# A minibinder against a Bacteroidota polysaccharide deacetylase family protein

Target sequence: MFYLIRNPFVFRQIYRKSLRWKVYASQNEVFLTFDDGPTPELTQSILAILKDYDAKATFFCVGENVKKHPELFRQILDEGHTVGNHSFNHLNAWESEEDYFLENVEKAAELIPSKLFRPPYGKITPNLIEKLKQKYKIVMWTVLSGDFDADVNAKKCFENATRKTKSGDIIVFHDNVKAKENVLEALPKTLAYFAEKGIMVNALPKKSFYLKSKDYT

Starting binder sequence: MRKDLKEVLDFFLEKFSQMEIKVTKKDMKKIYEKIDEYEKKGKNTQDDLDDLFNEMGEILLNR

The predicted pose of the binder on its target:
Amino acid sequence: MFYLIRNPFVFRQIYRKSLRWKVYASQNEVFLTFDDGPTPELTQSILAILKDYDAKATFFCVGENVKKHPELFRQILDEGHTVGNHSFNHLNAWESEEDYFLENVEKAAELIPSKLFRPPYGKITPNLIEKLKQKYKIVMWTVLSGDFDADVNAKKCFENATRKTKSGDIIVFHDNVKAKENVLEALPKTLAYFAEKGIMVNALPKKSFYLKSKDYT
Amino acid sequence: MRKDLKEVLDFFLEKFSQMEIKVTKKDMKKIYEKIDEYEKKGKNTQDDLDDLFNEMGEILLNR
């Protein structure tokens, strides 16, 4: 299965006004994001690791998982992290009817009161972008850790998350069973790396993300 | 065509089709030339394949 570790410049240029690929940062900071949670297998461990490094993150939660694990969802919020909508049951927009996809996102919104939305698999269409952007800030990413990949180990996830990462980058990890071993080993190393470099790890800002001319190059 | 290069191409074409961005015959010629360049040079790391994807995308941005 092919996937890009860093999202391509071409997509950031084509969708720079409609999709959020990175954050304009006035200080040296990065933004860790966790997709697919909350999960009993991993969420509490992720939260404990983040707390050890005084880091805040953004969790793009699946509505079905929030319904099953409301206390984990509350813990994410209580510990000062930001949440986002990841659809109700992790739909693929390229394989879903448009109205059904939109209804699914709104079903998740009943449990996840957030204006941040990330499409599952990073898959979205122009029509969905136009409709969803009226209510949501559609958040993509800069860097994919590859933690979900059974052929990728934690050392590689760490390298992916850090090697080319710059201030303002949005980094994806997964809060799910497939990623558990990789995340538990790679996340502490990643946070230690950023701490050593004096790079803050913050939750995504609630206001609109700013794109500057340097973000287009 | 080497299997990993075909996977990059298939992903590229599917992504741009789903985003309703036309890839013309002229674009495809340039894309195949770039893929052939990577194959002949033996470029096969993840960084190489990410770079190839970006170079294919630049063909569309610069038309």

The site on this polysaccharide deacetylase family protein was largely hydrophobic. It comprised the target's N-terminal stretch from M1 to about Y15, along with W94, the region from G122 to P126, and the basic pair R163 and K164. The 63-residue binder met it mainly through helices 1 and 3.

All structures and effects on binding described here were computed, and none has been tested experimentally. In each round, a script made one or more replacements in the running best, and the result was compared with that design.

## Contacts across the site

Round 1 replaced N with T at position 54, in binder helix 3. The asparagine had rested on target P8 and hydrogen-bonded to the backbone of target F9. The modelled interface improved, and the variant became the running best. Threonine kept the P8 contact without the hydrogen bond, while binder F16 shifted from target V10 to I14 and binder L61 left I14. The bond was apparently dispensable, though the contacts did not clearly explain the gain.

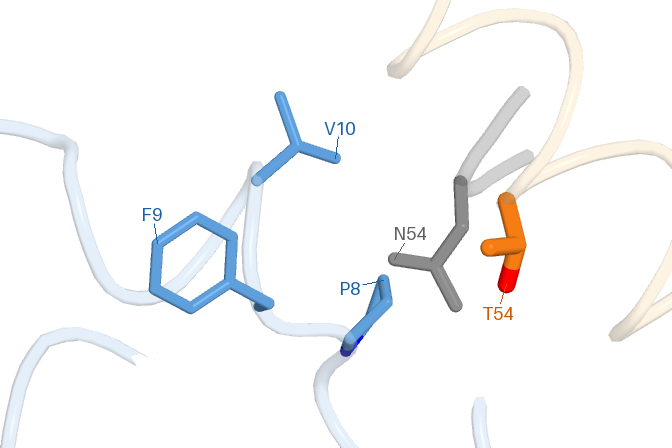
N to T at position 54 near target P8, F9 and V10, with the old side chain gray, the new one orange and target residues blue. The close-ups each come from a single predicted structure, whose polar contacts are dashed; the text goes by what most predictions agree on, which may be fewer bonds.

Round 2 combined M to F at position 19 with Q to F at position 46. Binder M19, in helix 1, had touched target Y15, and Q46, in helix 3, had hydrogen-bonded to the backbone of target Y3. The pair ranked far worse and was dropped. Neither new ring could be placed reliably. Phenylalanine cannot supply glutamine's hydrogen bond, but either replacement could have been responsible.

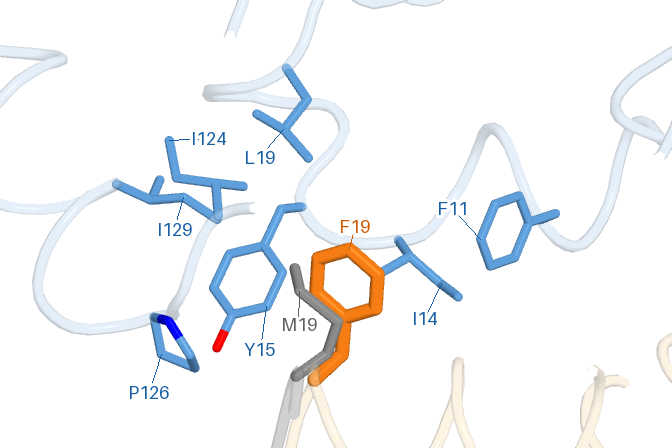
M to F at position 19, with target residues including I14, Y15 and I124.

In round 3, K became Y at position 15 of helix 1, where the lysine had lain against target F11 and W94. This design was predicted to bind far better and took over as the running best. Tyrosine retained both partners and added target I14, and binder M19 reached target I124. A broad aromatic ring probably filled this hydrophobic patch better than a flexible, charged chain.

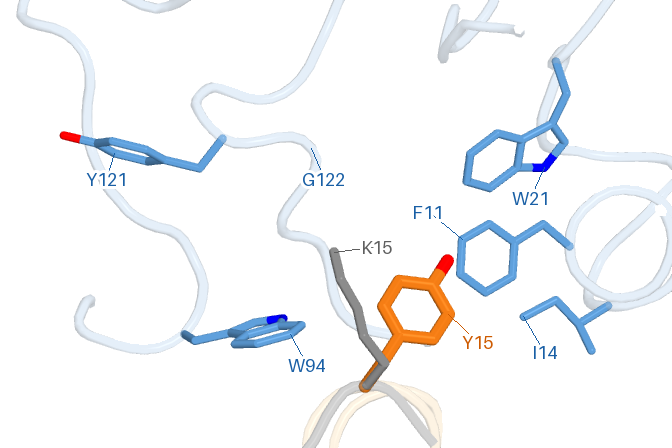
K to Y at position 15, with target residues including F11, I14, W94 and G122.

## Helix 3 along the target's N-terminal stretch

Round 4 brought D to V at position 50 and T to V at position 54. Binder D50 had touched target L4 and hydrogen-bonded to the backbone of I5 and R6, while T54 had sat on target P8. The modelled interaction got much weaker, so neither was kept. The valines still touched L4 and P8, but the backbone bonds disappeared, as did binder Q46's contact with target I5 and binder D47's salt bridges to R163 and K164. Losing the carboxylate at 50 was a plausible cause, although it was not tested separately.

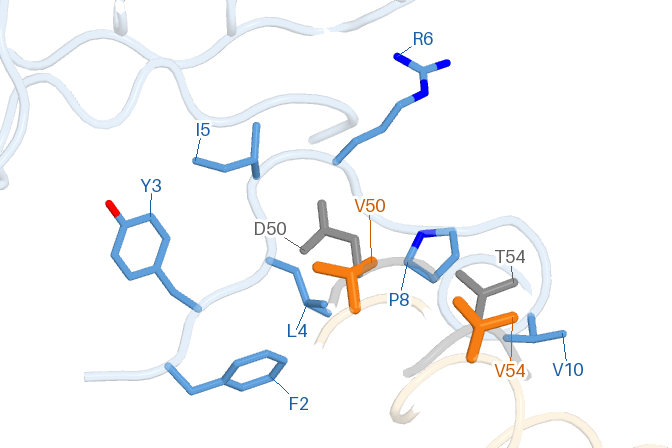
D to V at position 50 and T to V at position 54, with target residues including L4, I5, R6 and P8.

Round 5 tried F to M at position 53, whose ring had nestled among target L4, P8 and F11. The modelled interface deteriorated sharply, and F53 stayed. Methionine reached target F2 but gave up P8, and binder D50 lost contact with L4. A thin, flexible chain seemed a poor substitute for the flat ring.

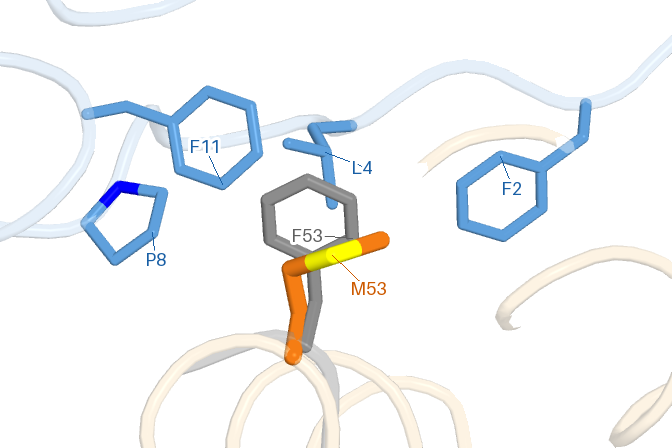
F to M at position 53, with target F2, L4, P8 and F11.

Round 6 changed the same residue, F to W at position 53, again starting from contacts with target L4, P8 and F11. It too ranked far worse and was discarded. Tryptophan kept those partners and added target F2, so lost contacts could not explain the result. Together with the methionine variant, this suggested a space suited to phenylalanine's particular size and shape.

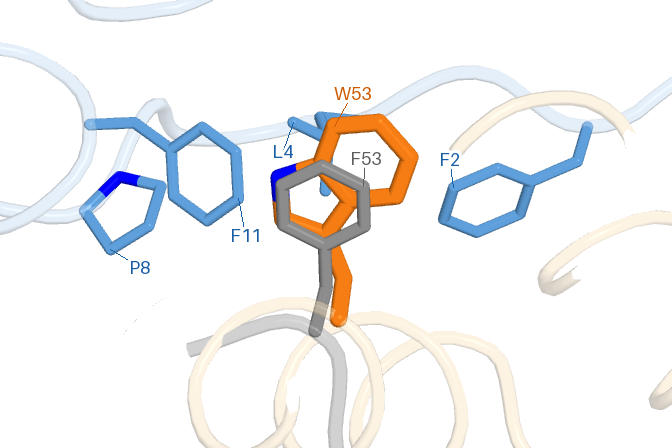
F to W at position 53, with target F2, L4, P8 and F11.

## Around target F2, L4 and W94

Round 7 replaced F with P at position 11 in helix 1, where the ring had covered target F2 and L4. The change was expected to reduce affinity and was not retained. Proline made no lasting target contact. Binder Y15 also lost target F11, binder F16 lost I14, and binder Q46 lost its bond to Y3, although binder L61 regained I14. Removing the ring probably mattered, and proline may also have distorted the helix.

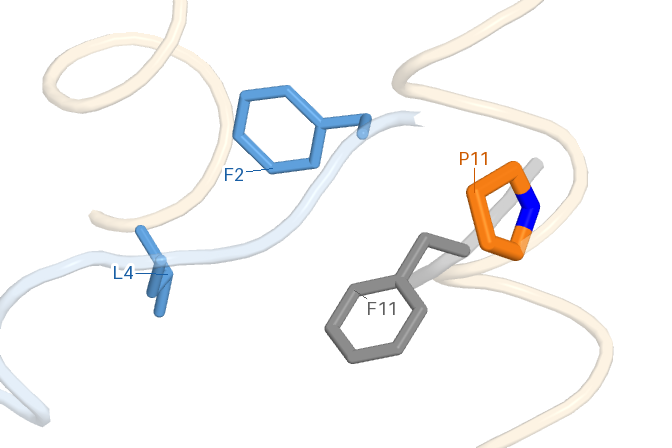
F to P at position 11, with target F2 and L4.

Round 8 exchanged E for Q at position 7, a helix 1 residue that had only grazed target M1 and F2. The ranking was essentially unchanged, and the running best stood. Glutamine was just as peripheral, suggesting that the charge here mattered little.

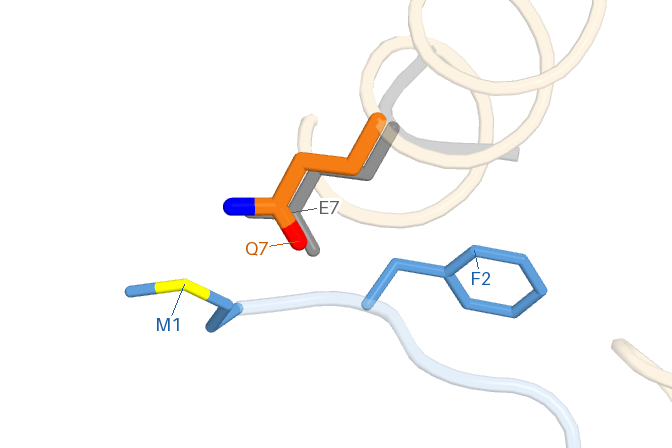
E to Q at position 7, with target M1 and F2.

Round 9 paired F to W at position 11 with E to D at position 14. Binder F11 had contacted target F2 and L4, and binder E14 had leaned on target W94. The design was predicted to bind worse and was set aside. Tryptophan kept F2 but traded L4 for target F11, while the shorter aspartate hardly reached W94. Either loss of packing could have contributed.

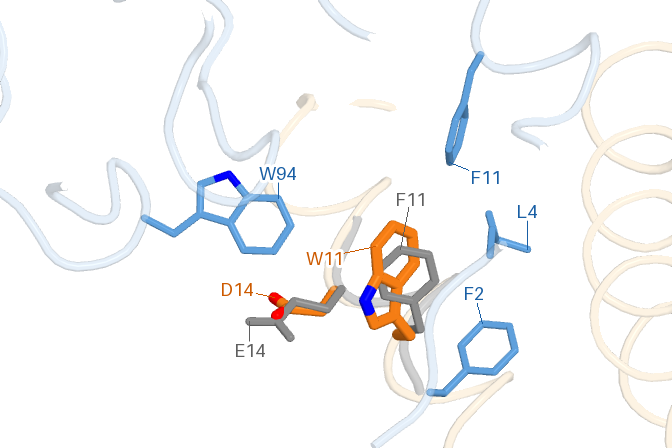
F to W at position 11 and E to D at position 14, with target F2, L4, F11 and W94.

Round 10 made two replacements in helix 1, F to L at position 11 and Q to L at position 18. The old residues had touched target F2 and L4, and target W94, respectively. The variant ranked far worse and went no further. The placement of both leucines was uncertain, leaving no dependable contacts to explain the decline.

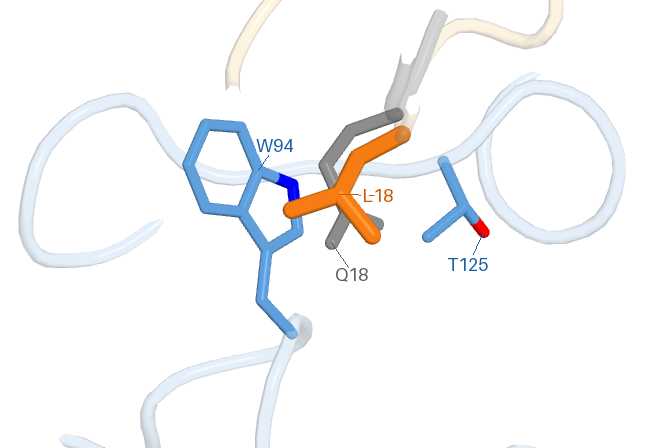
Q to L at position 18, with target W94 and T125.

Round 11 joined Q to K at position 18 with D to E at position 50. Binder Q18 had rested on target W94, and D50 had touched target L4 while bonding to the backbone of I5 and R6. The modelled interaction got stronger, and both were carried into the running best. Lysine stayed on W94. Glutamate kept L4 and the I5 bond, lost the R6 bond and added packing against I5. Binder F11 also gained target F11, and binder Y15 hydrogen-bonded to the backbone of target G122. Lysine can pair favorably with an aromatic ring, and glutamate offers extra reach, but their contributions could not be separated.

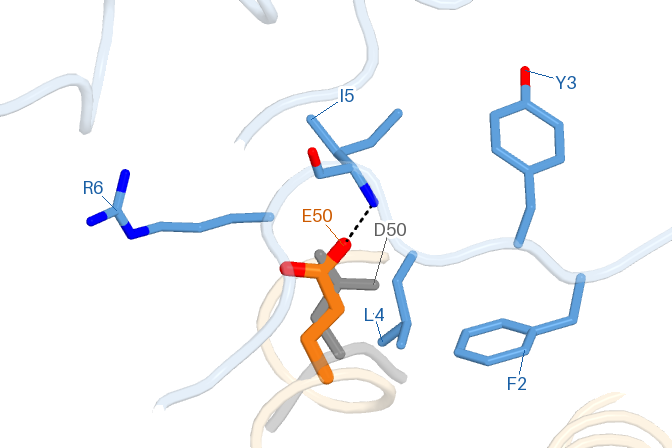
D to E at position 50, with the target stretch from F2 to R6.

## Helix 3 beside target F2

In round 12, L became H at position 49, where leucine had packed against target F2. The modelled interface deteriorated, and L49 was retained. Histidine only brushed F2. Binder Q46 switched its bond from target Y3 to K156, and binder E50 moved its bond from I5 to R6 and lost L4. Binder E7 gained F2, but the more polar ring at 49 appeared to suit this hydrophobic neighbor poorly.

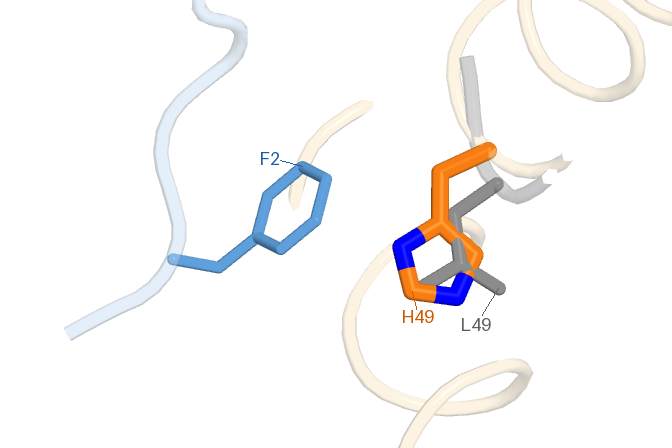
L to H at position 49, with target F2.

Round 13 revisited F to M at position 53 in the updated running best, where the ring still touched target L4, P8 and F11. It ranked worse and was rejected. Methionine again traded P8 for F2. Binder L49 lost F2 as binder E7 gained it, and the bonds to target G122 and Y3 vanished, with binder Q46 turning to K156. The preference for phenylalanine thus held in both backgrounds.

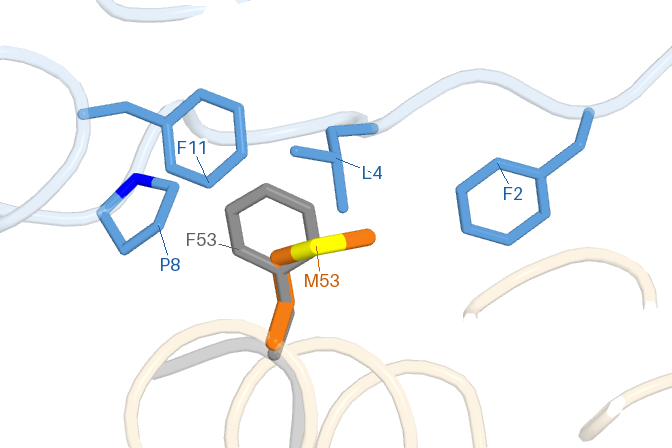
F to M at position 53, with target F2, L4, P8 and F11.

Round 14 tested L to F at position 49, the leucine in contact with target F2. Predicted binding was worse, so the running best remained. The new ring still met F2, but binder E50 left target L4 and I5 for R6 and a salt bridge with K164, and binder F11 lost target F11. The extra bulk may have displaced neighboring contacts.

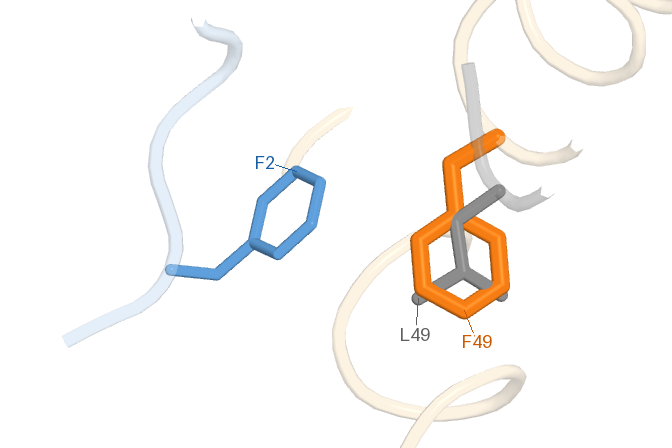
L to F at position 49, with target F2.

Round 15 substituted L with I at position 49, again at the contact with target F2. This was expected to reduce affinity and was not adopted. Isoleucine kept F2, and new polar contacts formed with target R6, K156 and K164. However, binder F11 lost target L4 and F11, and binder Y15 lost its G122 bond. Since even an isomer fell short, leucine's shape seemed to matter as well as its hydrophobicity.

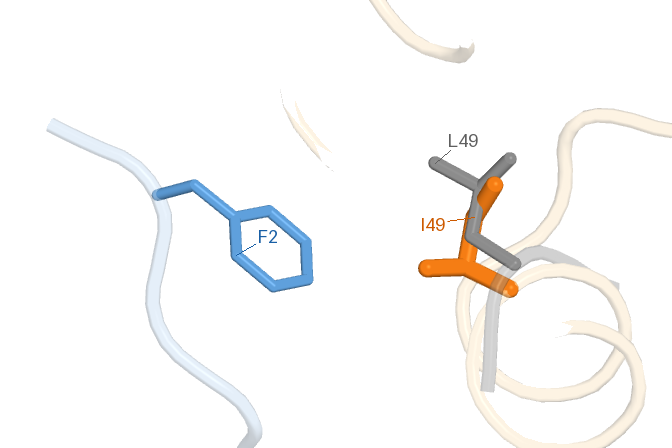
L to I at position 49, with target F2.

## Around target P8, I14 and Y15

Round 16 combined M to F at position 19 with T to D at position 54. Binder M19 had touched target I14, Y15 and I124, with its backbone bonded to that tyrosine, and T54 had rested on target P8. The modelled interaction got much weaker, and both were discarded. Phenylalanine added target L19 and I129 but lost the hydrogen bond. Aspartate kept P8, touched target V10 and bonded to its backbone. Binder E50 gained a bond to R6, while binder F11 lost target F11. Crowding at 19 or a charge against hydrophobic residues at 54 might have hurt, but neither was isolated.

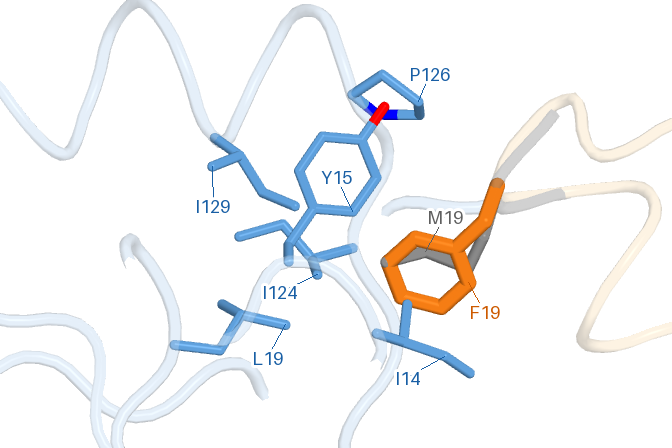
M to F at position 19, with target I14, Y15, L19, I124, P126 and I129.

## The whole interface

The best design came from round 11. It carried K to Y at position 15, Q to K at position 18, D to E at position 50 and N to T at position 54. It ranked far better than the start, with a confidently predicted interface.

Final binder sequence: MRKDLKEVLDFFLEYFSKMEIKVTKKDMKKIYEKIDEYEKKGKNTQDDLEDLFTEMGEILLNR

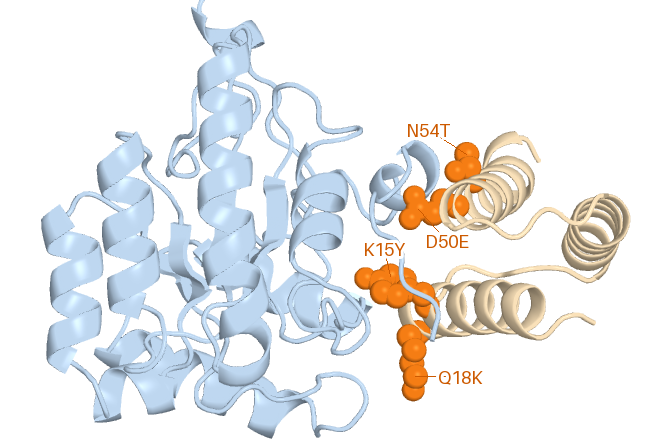
The final complex, with the target pale blue, the binder pale orange and side chains that differ from the start as orange spheres.

On helix 1, the predictions favored tyrosine at binder position 15, against target F11, I14 and W94, and phenylalanine at 11, over target F2 and L4. The best design also had long side chains, E14 and K18, on target W94, and M19 beside target I14, Y15 and I124, though these were varied only in pairs.

On helix 3, they favored leucine at 49 against target F2, phenylalanine at 53 among target L4, P8 and F11, and threonine over asparagine at 54. Polar contacts accompanied this packing: binder Q46 and E50 bonded to the target's N-terminal backbone, and binder D47 paired with target R163 and K164.

The predictions argued against proline at 11, reshaping the side chains at 49 or 53 and, less certainly, making 46 or 50 hydrophobic or putting phenylalanine at 19. Larger rings that touched more of the target did not reliably improve the modelled interface.